Biochemist: The target is a GxxExxY protein from the Parcubacteria group: MNTNLQIPANKKKEVGLLYPDLSFDVVGLCYKVHNEVGKFAREKQYADLLEQKLKEAGIIYKREYRIGDTNNIVDFLIEDKIILELKAKRFIPSGDFVQTQRYLQATGIKLGILVNFGSTYVRSHRIVRIENFNAKSSGLIRRY

The starting design is a 70-residue minibinder: MEKQTIESAKLFKDDDGEYILQVVLKSGYFIDYVFIPIDEDDVDGVTIDENNIKLNGKEITVEEILERIQ

Here is the predicted structure of the unmutated complex.
Amino acid sequence: MNTNLQIPANKKKEVGLLYPDLSFDVVGLCYKVHNEVGKFAREKQYADLLEQKLKEAGIIYKREYRIGDTNNIVDFLIEDKIILELKAKRFIPSGDFVQTQRYLQATGIKLGILVNFGSTYVRSHRIVRIENFNAKSSGLIRRY
Amino acid sequence: MEKQTIESAKLFKDDDGEYILQVVLKSGYFIDYVFIPIDEDDVDGVTIDENNIKLNGKEITVEEILERIQ
């Protein structure tokens, strides 16, 4: 089960805990998308419907946000605070987590969320930027 | 306000051959992934006993990890 079943209403600031309310709201919209579309759609279909729901919720976002002058494009940048990456896989490999970490380093954004739609339940994973992350430049910032 | 604690950790080698220490932090209802690069010279010194992480015999504490988060 994901963290949405344990909603911490009125939770006070915690050391190291980034954007709990915003991230909860965004992940909640991802659940609504998955409930409407199911697990067999393609990433673009999830992204298209999620964009609609972000607009309806009044959440500010950039879609297909390019990182600097690179060819790396993240699916969503939410309120200039959260990088959101959508996946439609059976499972998310460690390479996708590490790549999201590298996007955080390159942008200075503090929180990334990987959301997988490709299973019976949405799975979301929070990834936090760390100071002084060393990443090899070859193969680190790639998007297809 | 709940403090973050270490839920789990593992050491793995990424696709580029770099050693990465994955630490999972828990704070109430939230699970945060942190990825810490480990120099090749230090890899043999990493031990993980459930959620107790040591590097060359010295415990890597939650506080030390949080100092790396920005």

Where does it sit?

Structural biologist: The structures and outcomes here are all computed predictions, not measurements. The binder's third strand pairs with a target strand, its Tyr33 making backbone hydrogen bonds to target Arg126 and Val128. Binder Tyr33 and Phe35 rest against target Phe97 and Ile127, while binder Asp14, Asp16 and Glu18 form salt bridges with target Arg102.

Biochemist: Call the best design so far the baseline. Tell me whether Tyr29Thr with Phe30Gln affects binding.

Structural biologist: It seems to: predicted binding weakens sharply, and the mutant cannot be placed reliably. Binder Tyr29 has no steady contact, but Phe30, on the third strand, lies against target Leu17, Pro20 and Arg126. Losing that ring may be the cause, though the edits come together.

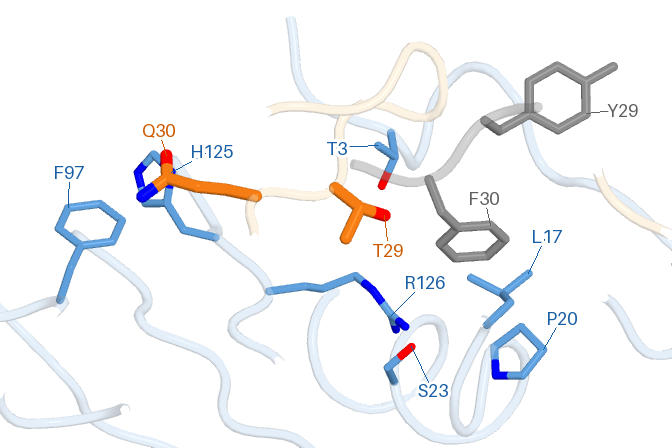
Phe30Gln and Tyr29Thr overlaid on the baseline pose near target Leu17, Pro20 and Arg126, with old side chains gray, new ones orange and target residues blue. Throughout, dashed lines are the polar contacts of just the one model drawn; the text follows the consensus of the predictions, so the two can differ.

Biochemist: True or false: Tyr29Glu with Arg68Tyr would favor binding.

Structural biologist: False; predicted binding is about the same. Loop position 29 still has no steady partner. In the binder's second helix, Tyr68 keeps arginine's contacts with target Ile130 and Glu131 and adds Gly139 and Leu140. The pose shifts, but the added contacts bring no net benefit.

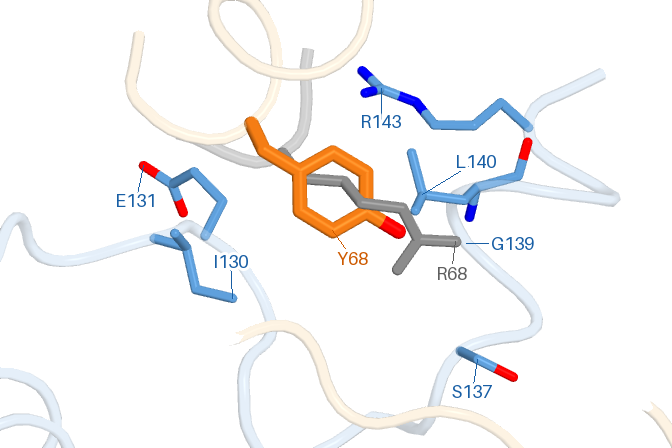
Arg68Tyr beside target Ile130, Glu131, Gly139 and Leu140.

Biochemist: Explain briefly how Arg68Ala changes binding.

Structural biologist: It greatly boosts predicted binding and becomes the baseline. Alanine gives up the backbone bond to target Glu131 and nestles against Ile130 and Phe133. The binder shifts: its Phe35 gains backbone bonds to target Val128 and Ile130, and its Glu18 pairs with target Arg129. A small side chain may let the strands pair further along.

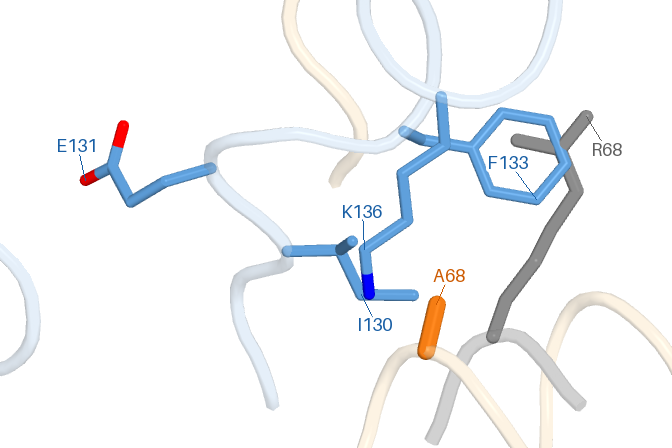
Arg68Ala beside target Ile130, Glu131 and Phe133.

Biochemist: Predict the consequence of Ser27Tyr with Ile38Glu for target engagement.

Structural biologist: Probably much weaker engagement, with no dependable pose. Binder Ser27, on the second strand, has no steady contact, and loop residue Ile38 only grazes target Asn134, so the contacts don't explain the loss.

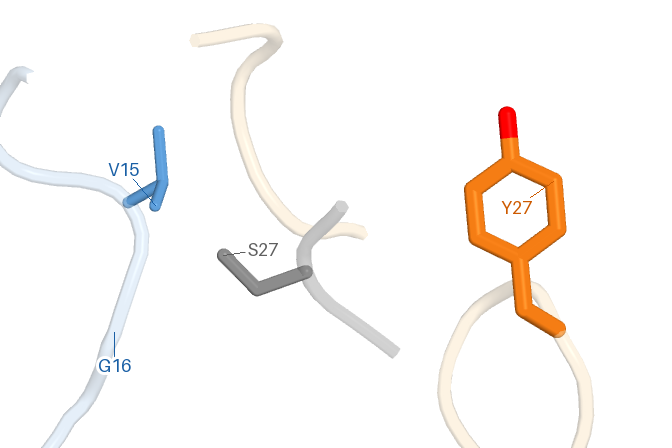
Ser27Tyr overlaid on the baseline pose near target Val15 and Gly16.

Biochemist: Does Tyr33His affect binding?

Structural biologist: It seems to: modelled binding falls steeply. Histidine keeps the backbone bonds to target Arg126 and Val128 but loses tyrosine's packing against Phe97 and His125. The pose moves, and binder Phe35 loses its backbone bonds. The smaller, more polar ring apparently covers this patch poorly.

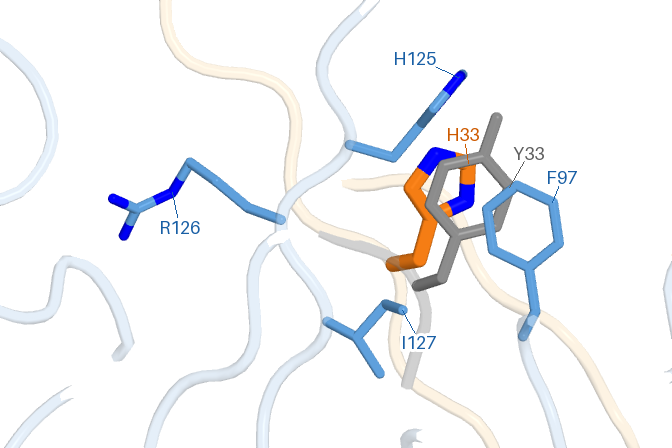
Tyr33His beside target Phe97, His125, Arg126 and Ile127.

Biochemist: True or false: Asp16Ser with Tyr33Asp would favor binding.

Structural biologist: False; it is predicted to disfavor binding strongly, and no credible pose emerges. The edits remove a loop charge that pairs with target Arg102 and the ring that covers target Phe97 and His125. Either could matter, though Tyr33His already suggests that the tyrosine is hard to replace.

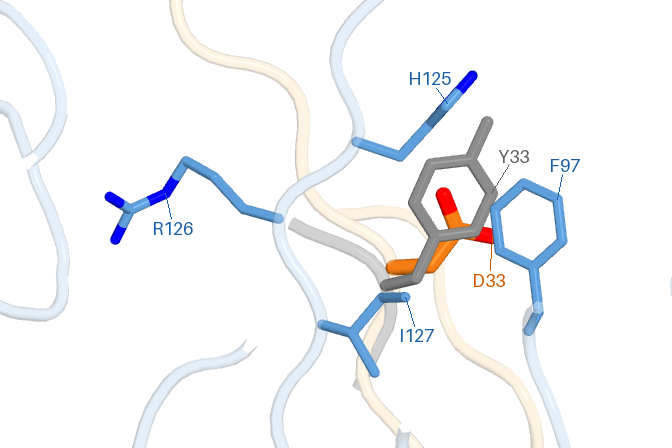
Tyr33Asp overlaid on the baseline pose near target Phe97 and His125.

Biochemist: How does Phe30Ser with Lys58Glu change binding?

Structural biologist: It badly erodes predicted binding, leaving the placement uncertain. Binder Lys58, in a loop, has no steady partner, whereas Phe30 leans on target Pro20 and Arg126. Both mutants that make position 30 polar fare poorly, which points to the ring without isolating it.

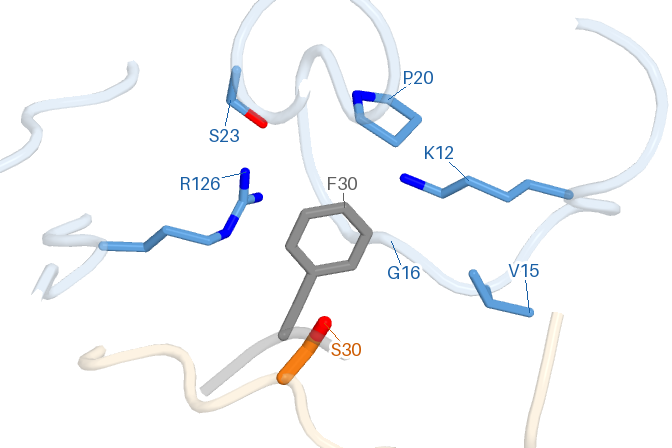
Phe30Ser overlaid on the baseline pose near target Pro20 and Arg126.

Biochemist: What would Phe35Trp with Ala68Ile do to engagement?

Structural biologist: Probably weaken it greatly. In a shifted pose, binder Trp35 touches target Phe97 and Val98 but loses Gln101, Ile127 and the backbone bonds to Val128 and Ile130. Binder Ile68 trades target Phe133 for Leu140 and regains the bond to Glu131. Extra bulk at either position may pry the strands apart.

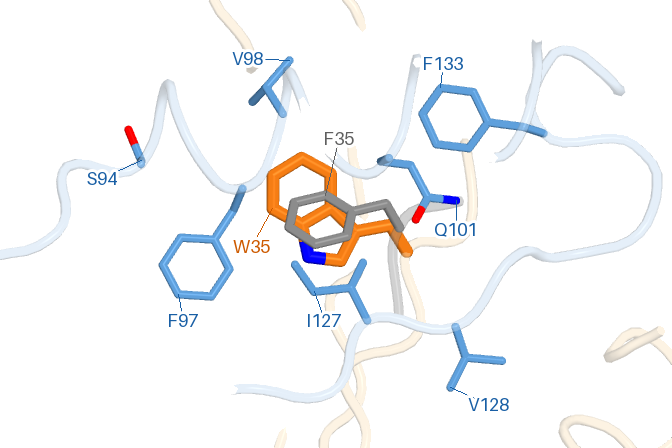
Phe35Trp among target Phe97, Val98, Gln101 and Ile127.

Biochemist: Tell me whether Leu25Met with Ile60Pro affects binding.

Structural biologist: It seems to: predicted binding is far weaker. Binder position 25, on the second strand, still has no steady contact, and loop position 60 still meets target Phe133, so the contacts offer no explanation. Proline's backbone constraint or altered packing within the binder might be responsible.

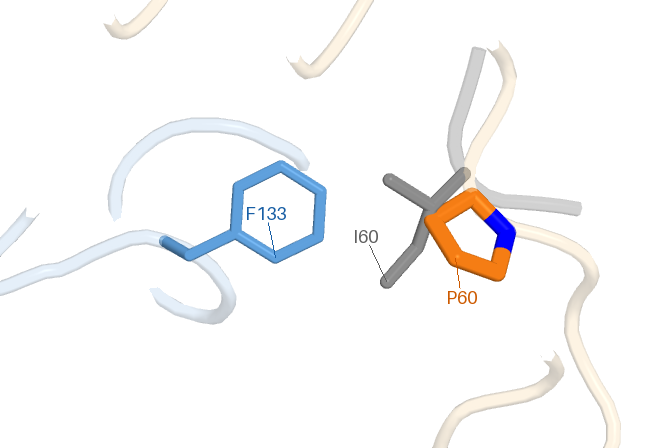
Ile60Pro beside target Phe133.

Biochemist: True or false: relative to the baseline, Asp32Trp would favor binding.

Structural biologist: True; predicted binding improves, and the edit joins Arg68Ala in the baseline. This third-strand position loses its salt bridge to target Arg126, but tryptophan still lies against that residue and reaches target Leu17, Leu111 and Val128. The pose adjusts, and binder Tyr33, Val34 and Phe35 gain packing. Covering this hydrophobic patch appears to be worth more than the charge pair.

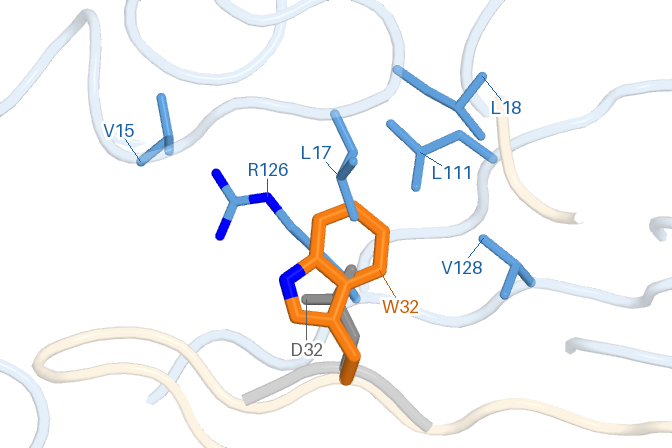
Asp32Trp among target Leu17, Leu111, Arg126 and Val128.

Biochemist: Explain how Glu18Phe with Phe35Asp changes binding.

Structural biologist: It severely erodes modelled binding, with no trustworthy pose. Binder Glu18 can no longer supply a charge for target Arg129, and aspartate replaces the ring lodged among target Phe97, Val98, Gln101 and Ile127. Burying a charge there is probably costly, though both edits may contribute.

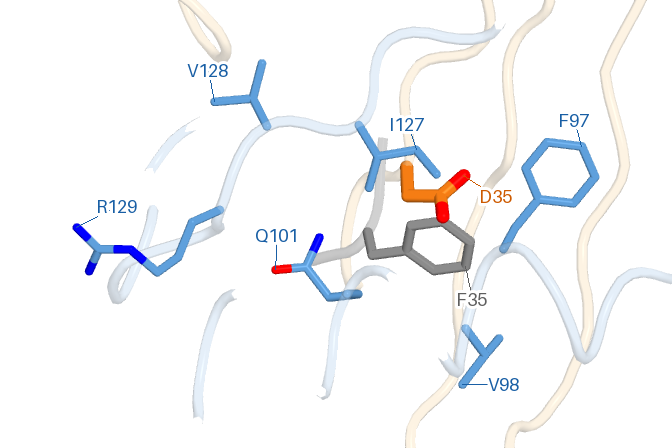
Phe35Asp with target Phe97, Val98, Gln101 and Ile127.

Biochemist: Predict the consequence of Phe12Ile with Phe35Ile.

Structural biologist: Probably far weaker engagement. On the binder's first strand, position 12 loses target Val98. Binder Ile35 keeps its backbone bonds but touches target Arg129 instead of the pocket around Phe97. Both replacements are hydrophobic, so size and shape seem to matter at one or both sites.

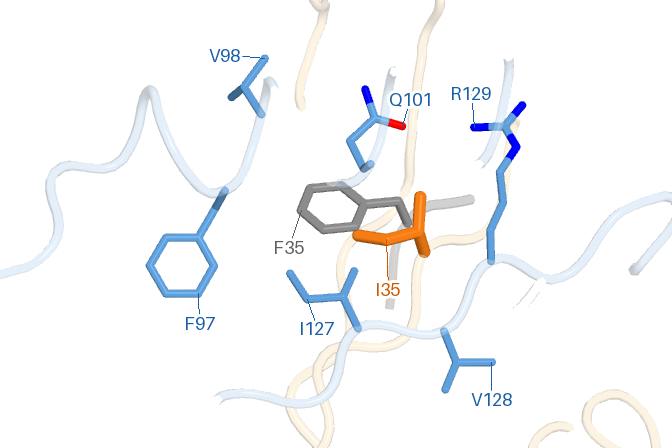
Phe35Ile with target Phe97, Ile127 and Arg129.

Biochemist: Does Pro37Val affect binding?

Structural biologist: It doesn't appear to in the predictions, so proline stays. Valine has the backbone NH that proline lacks, and this third-strand position gains a hydrogen bond to target Ile130 while its packing moves from Arg129 to Glu131. Binder Ile69 loses target Ile130, so the changes may cancel.

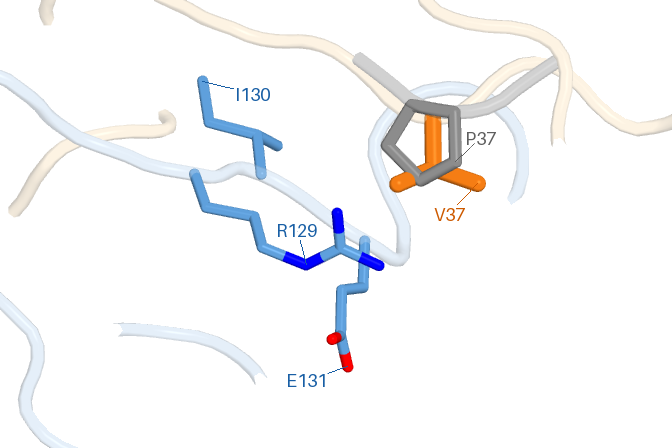
Pro37Val beside target Arg129, Ile130 and Glu131.

Biochemist: True or false: Lys58Glu alone would favor binding.

Structural biologist: False; predicted binding is essentially unaffected, and lysine stays. Neither side chain holds a steady target contact in this comparison. That suggests Phe30Ser drives the loss when the two are paired, although the baseline now differs.

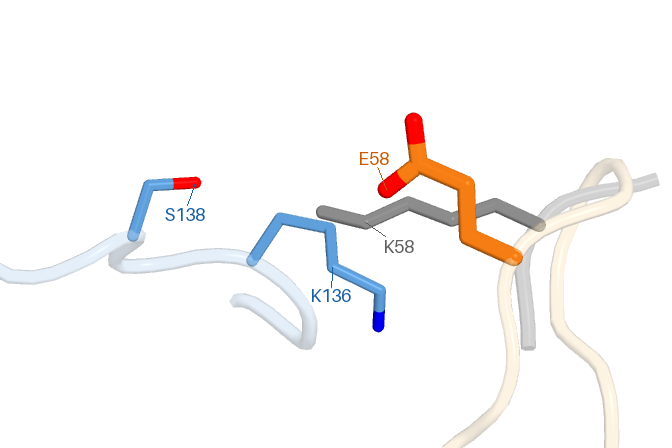
Lys58Glu near target Lys136 and Ser138.

Biochemist: How does Gln4Phe with Tyr29Thr change binding?

Structural biologist: It boosts predicted binding, and both loop edits enter the baseline. Binder Phe4 just brushes target Val15, Thr29 loses tyrosine's contact with target Lys11, and binder Phe30 comes off target Arg126. Those contacts don't explain the gain, and neither edit can claim it alone. Since threonine is tolerated here, Phe30Gln looks the likelier problem in the first mutant.

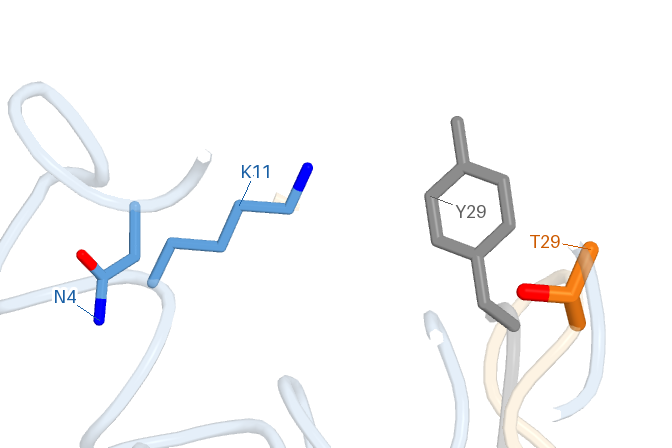
Tyr29Thr near target Asn4 and Lys11.

Biochemist: What do you predict for Phe35Leu with Asp42Gln?

Structural biologist: Probably much weaker engagement. Binder Leu35 retains the backbone bonds and target Gln101 and Ile127, but loses Phe97 and Val98. Binder Phe12 and Ile31 lose contacts too. Position 42, in the binder's first helix, skims target Asn134 either way, so I suspect the missing ring, though that edit isn't isolated.

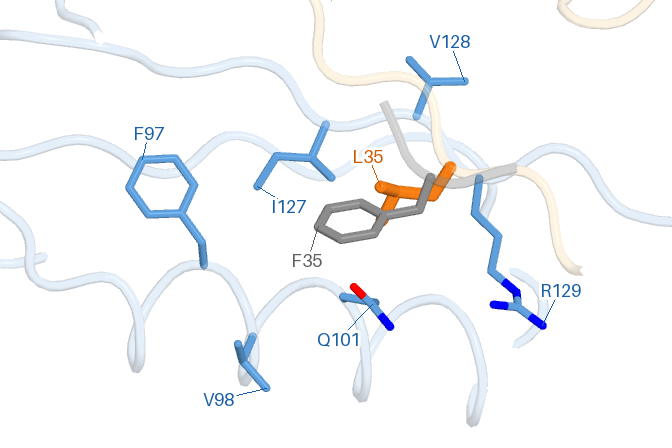
Phe35Leu with target Phe97, Val98, Gln101 and Ile127.

Biochemist: Tell me whether Phe4Leu with Ile60Trp affects binding.

Structural biologist: It seems to: computed binding drops sharply, and the mutant has no reliable placement. Binder Phe4 hardly reaches target Val15, while Ile60 sits against target Phe133. Tryptophan may be too large there, but the two effects can't be separated.

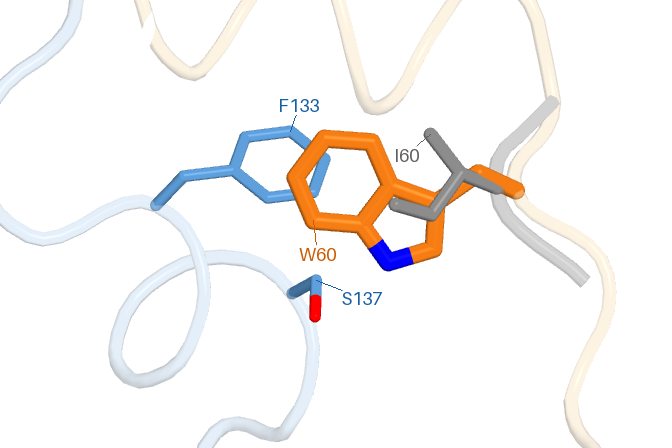
Ile60Trp overlaid on the baseline pose near target Phe133 and Ser137.

Biochemist: True or false: the reversion Ala68Arg would favor binding.

Structural biologist: False; it is expected to disfavor binding. Arginine keeps target Ile130 and Phe133 and adds a hydrogen bond to the backbone of Asn132, but binder Ile36 loses target Ile130. This again suggests that alanine leaves room for the third strand to settle.

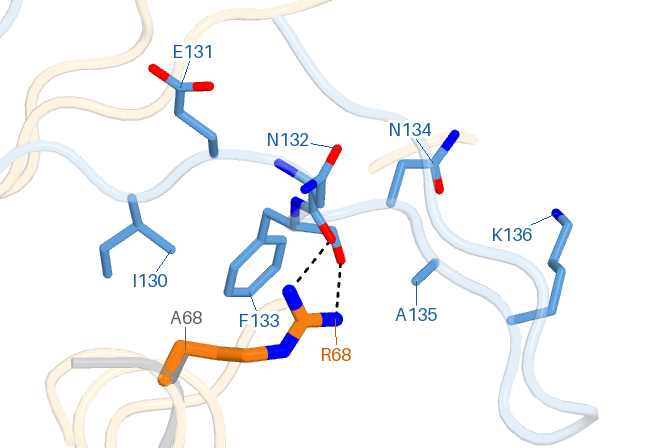
Ala68Arg beside target Ile130, Asn132 and Phe133.

Biochemist: Explain briefly how Glu18Gln changes binding.

Structural biologist: It leaves predicted binding about as is, and the baseline stands. This second-strand position loses its salt bridge with target Arg129, so that pairing seems dispensable, perhaps because water competes for both charges. That also makes Phe35Asp the stronger suspect in its pairing with Glu18Phe.

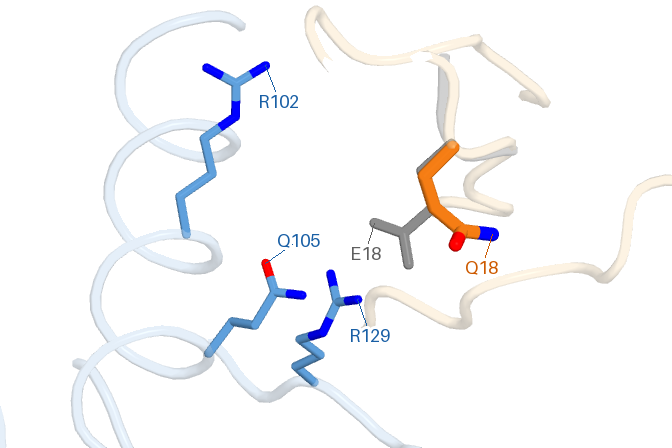
Glu18Gln near target Arg102, Gln105 and Arg129.

Biochemist: Which design is best overall?

Structural biologist: The one carrying Gln4Phe, Tyr29Thr, Asp32Trp and Arg68Ala. Its predicted binding is far better than the starting design's, and its interface is confidently modelled.

Its sequence is: MEKFTIESAKLFKDDDGEYILQVVLKSGTFIWYVFIPIDEDDVDGVTIDENNIKLNGKEITVEEILEAIQ

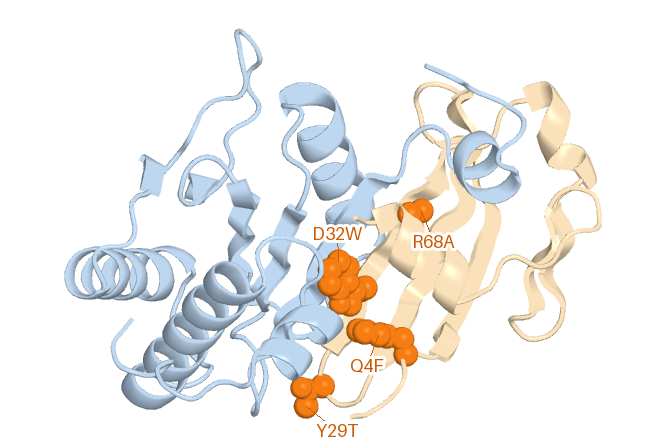
The whole final complex, with the target pale blue, the binder pale orange and the side chains that differ from the start as orange spheres.

Biochemist: So what does this target want from a binder?

Structural biologist: The predictions favor a strand whose backbone, at binder positions 31, 33 and 35, pairs with target Arg126, Val128 and Ile130, and whose side chains include well-fitted aromatics. Binder Trp32 covers target Leu111 and Val128, binder Tyr33 covers target Phe97 and His125, and binder Phe35 sits among target Phe97, Val98, Gln101 and Ile127. Binder Phe30 also looks worth keeping, though the evidence for positions 30 and 35 comes from paired edits.

Beside that strand, they favor a small alanine at binder position 68, against target Ile130 and Phe133, with binder Ile60, Ile65 and Ile69 adding aliphatic packing. Binder Phe12 meets target Val98, and binder Asp14 and Asp16 pair with target Arg102, though none is tested alone. The charges at binder positions 18 and 58 seem to matter little.

The predictions argue against polar replacements at binder positions 30, 33 and 35, and against restoring arginine at 68. With less certainty, they also discourage aliphatic side chains or tryptophan at 35, and proline or tryptophan at 60.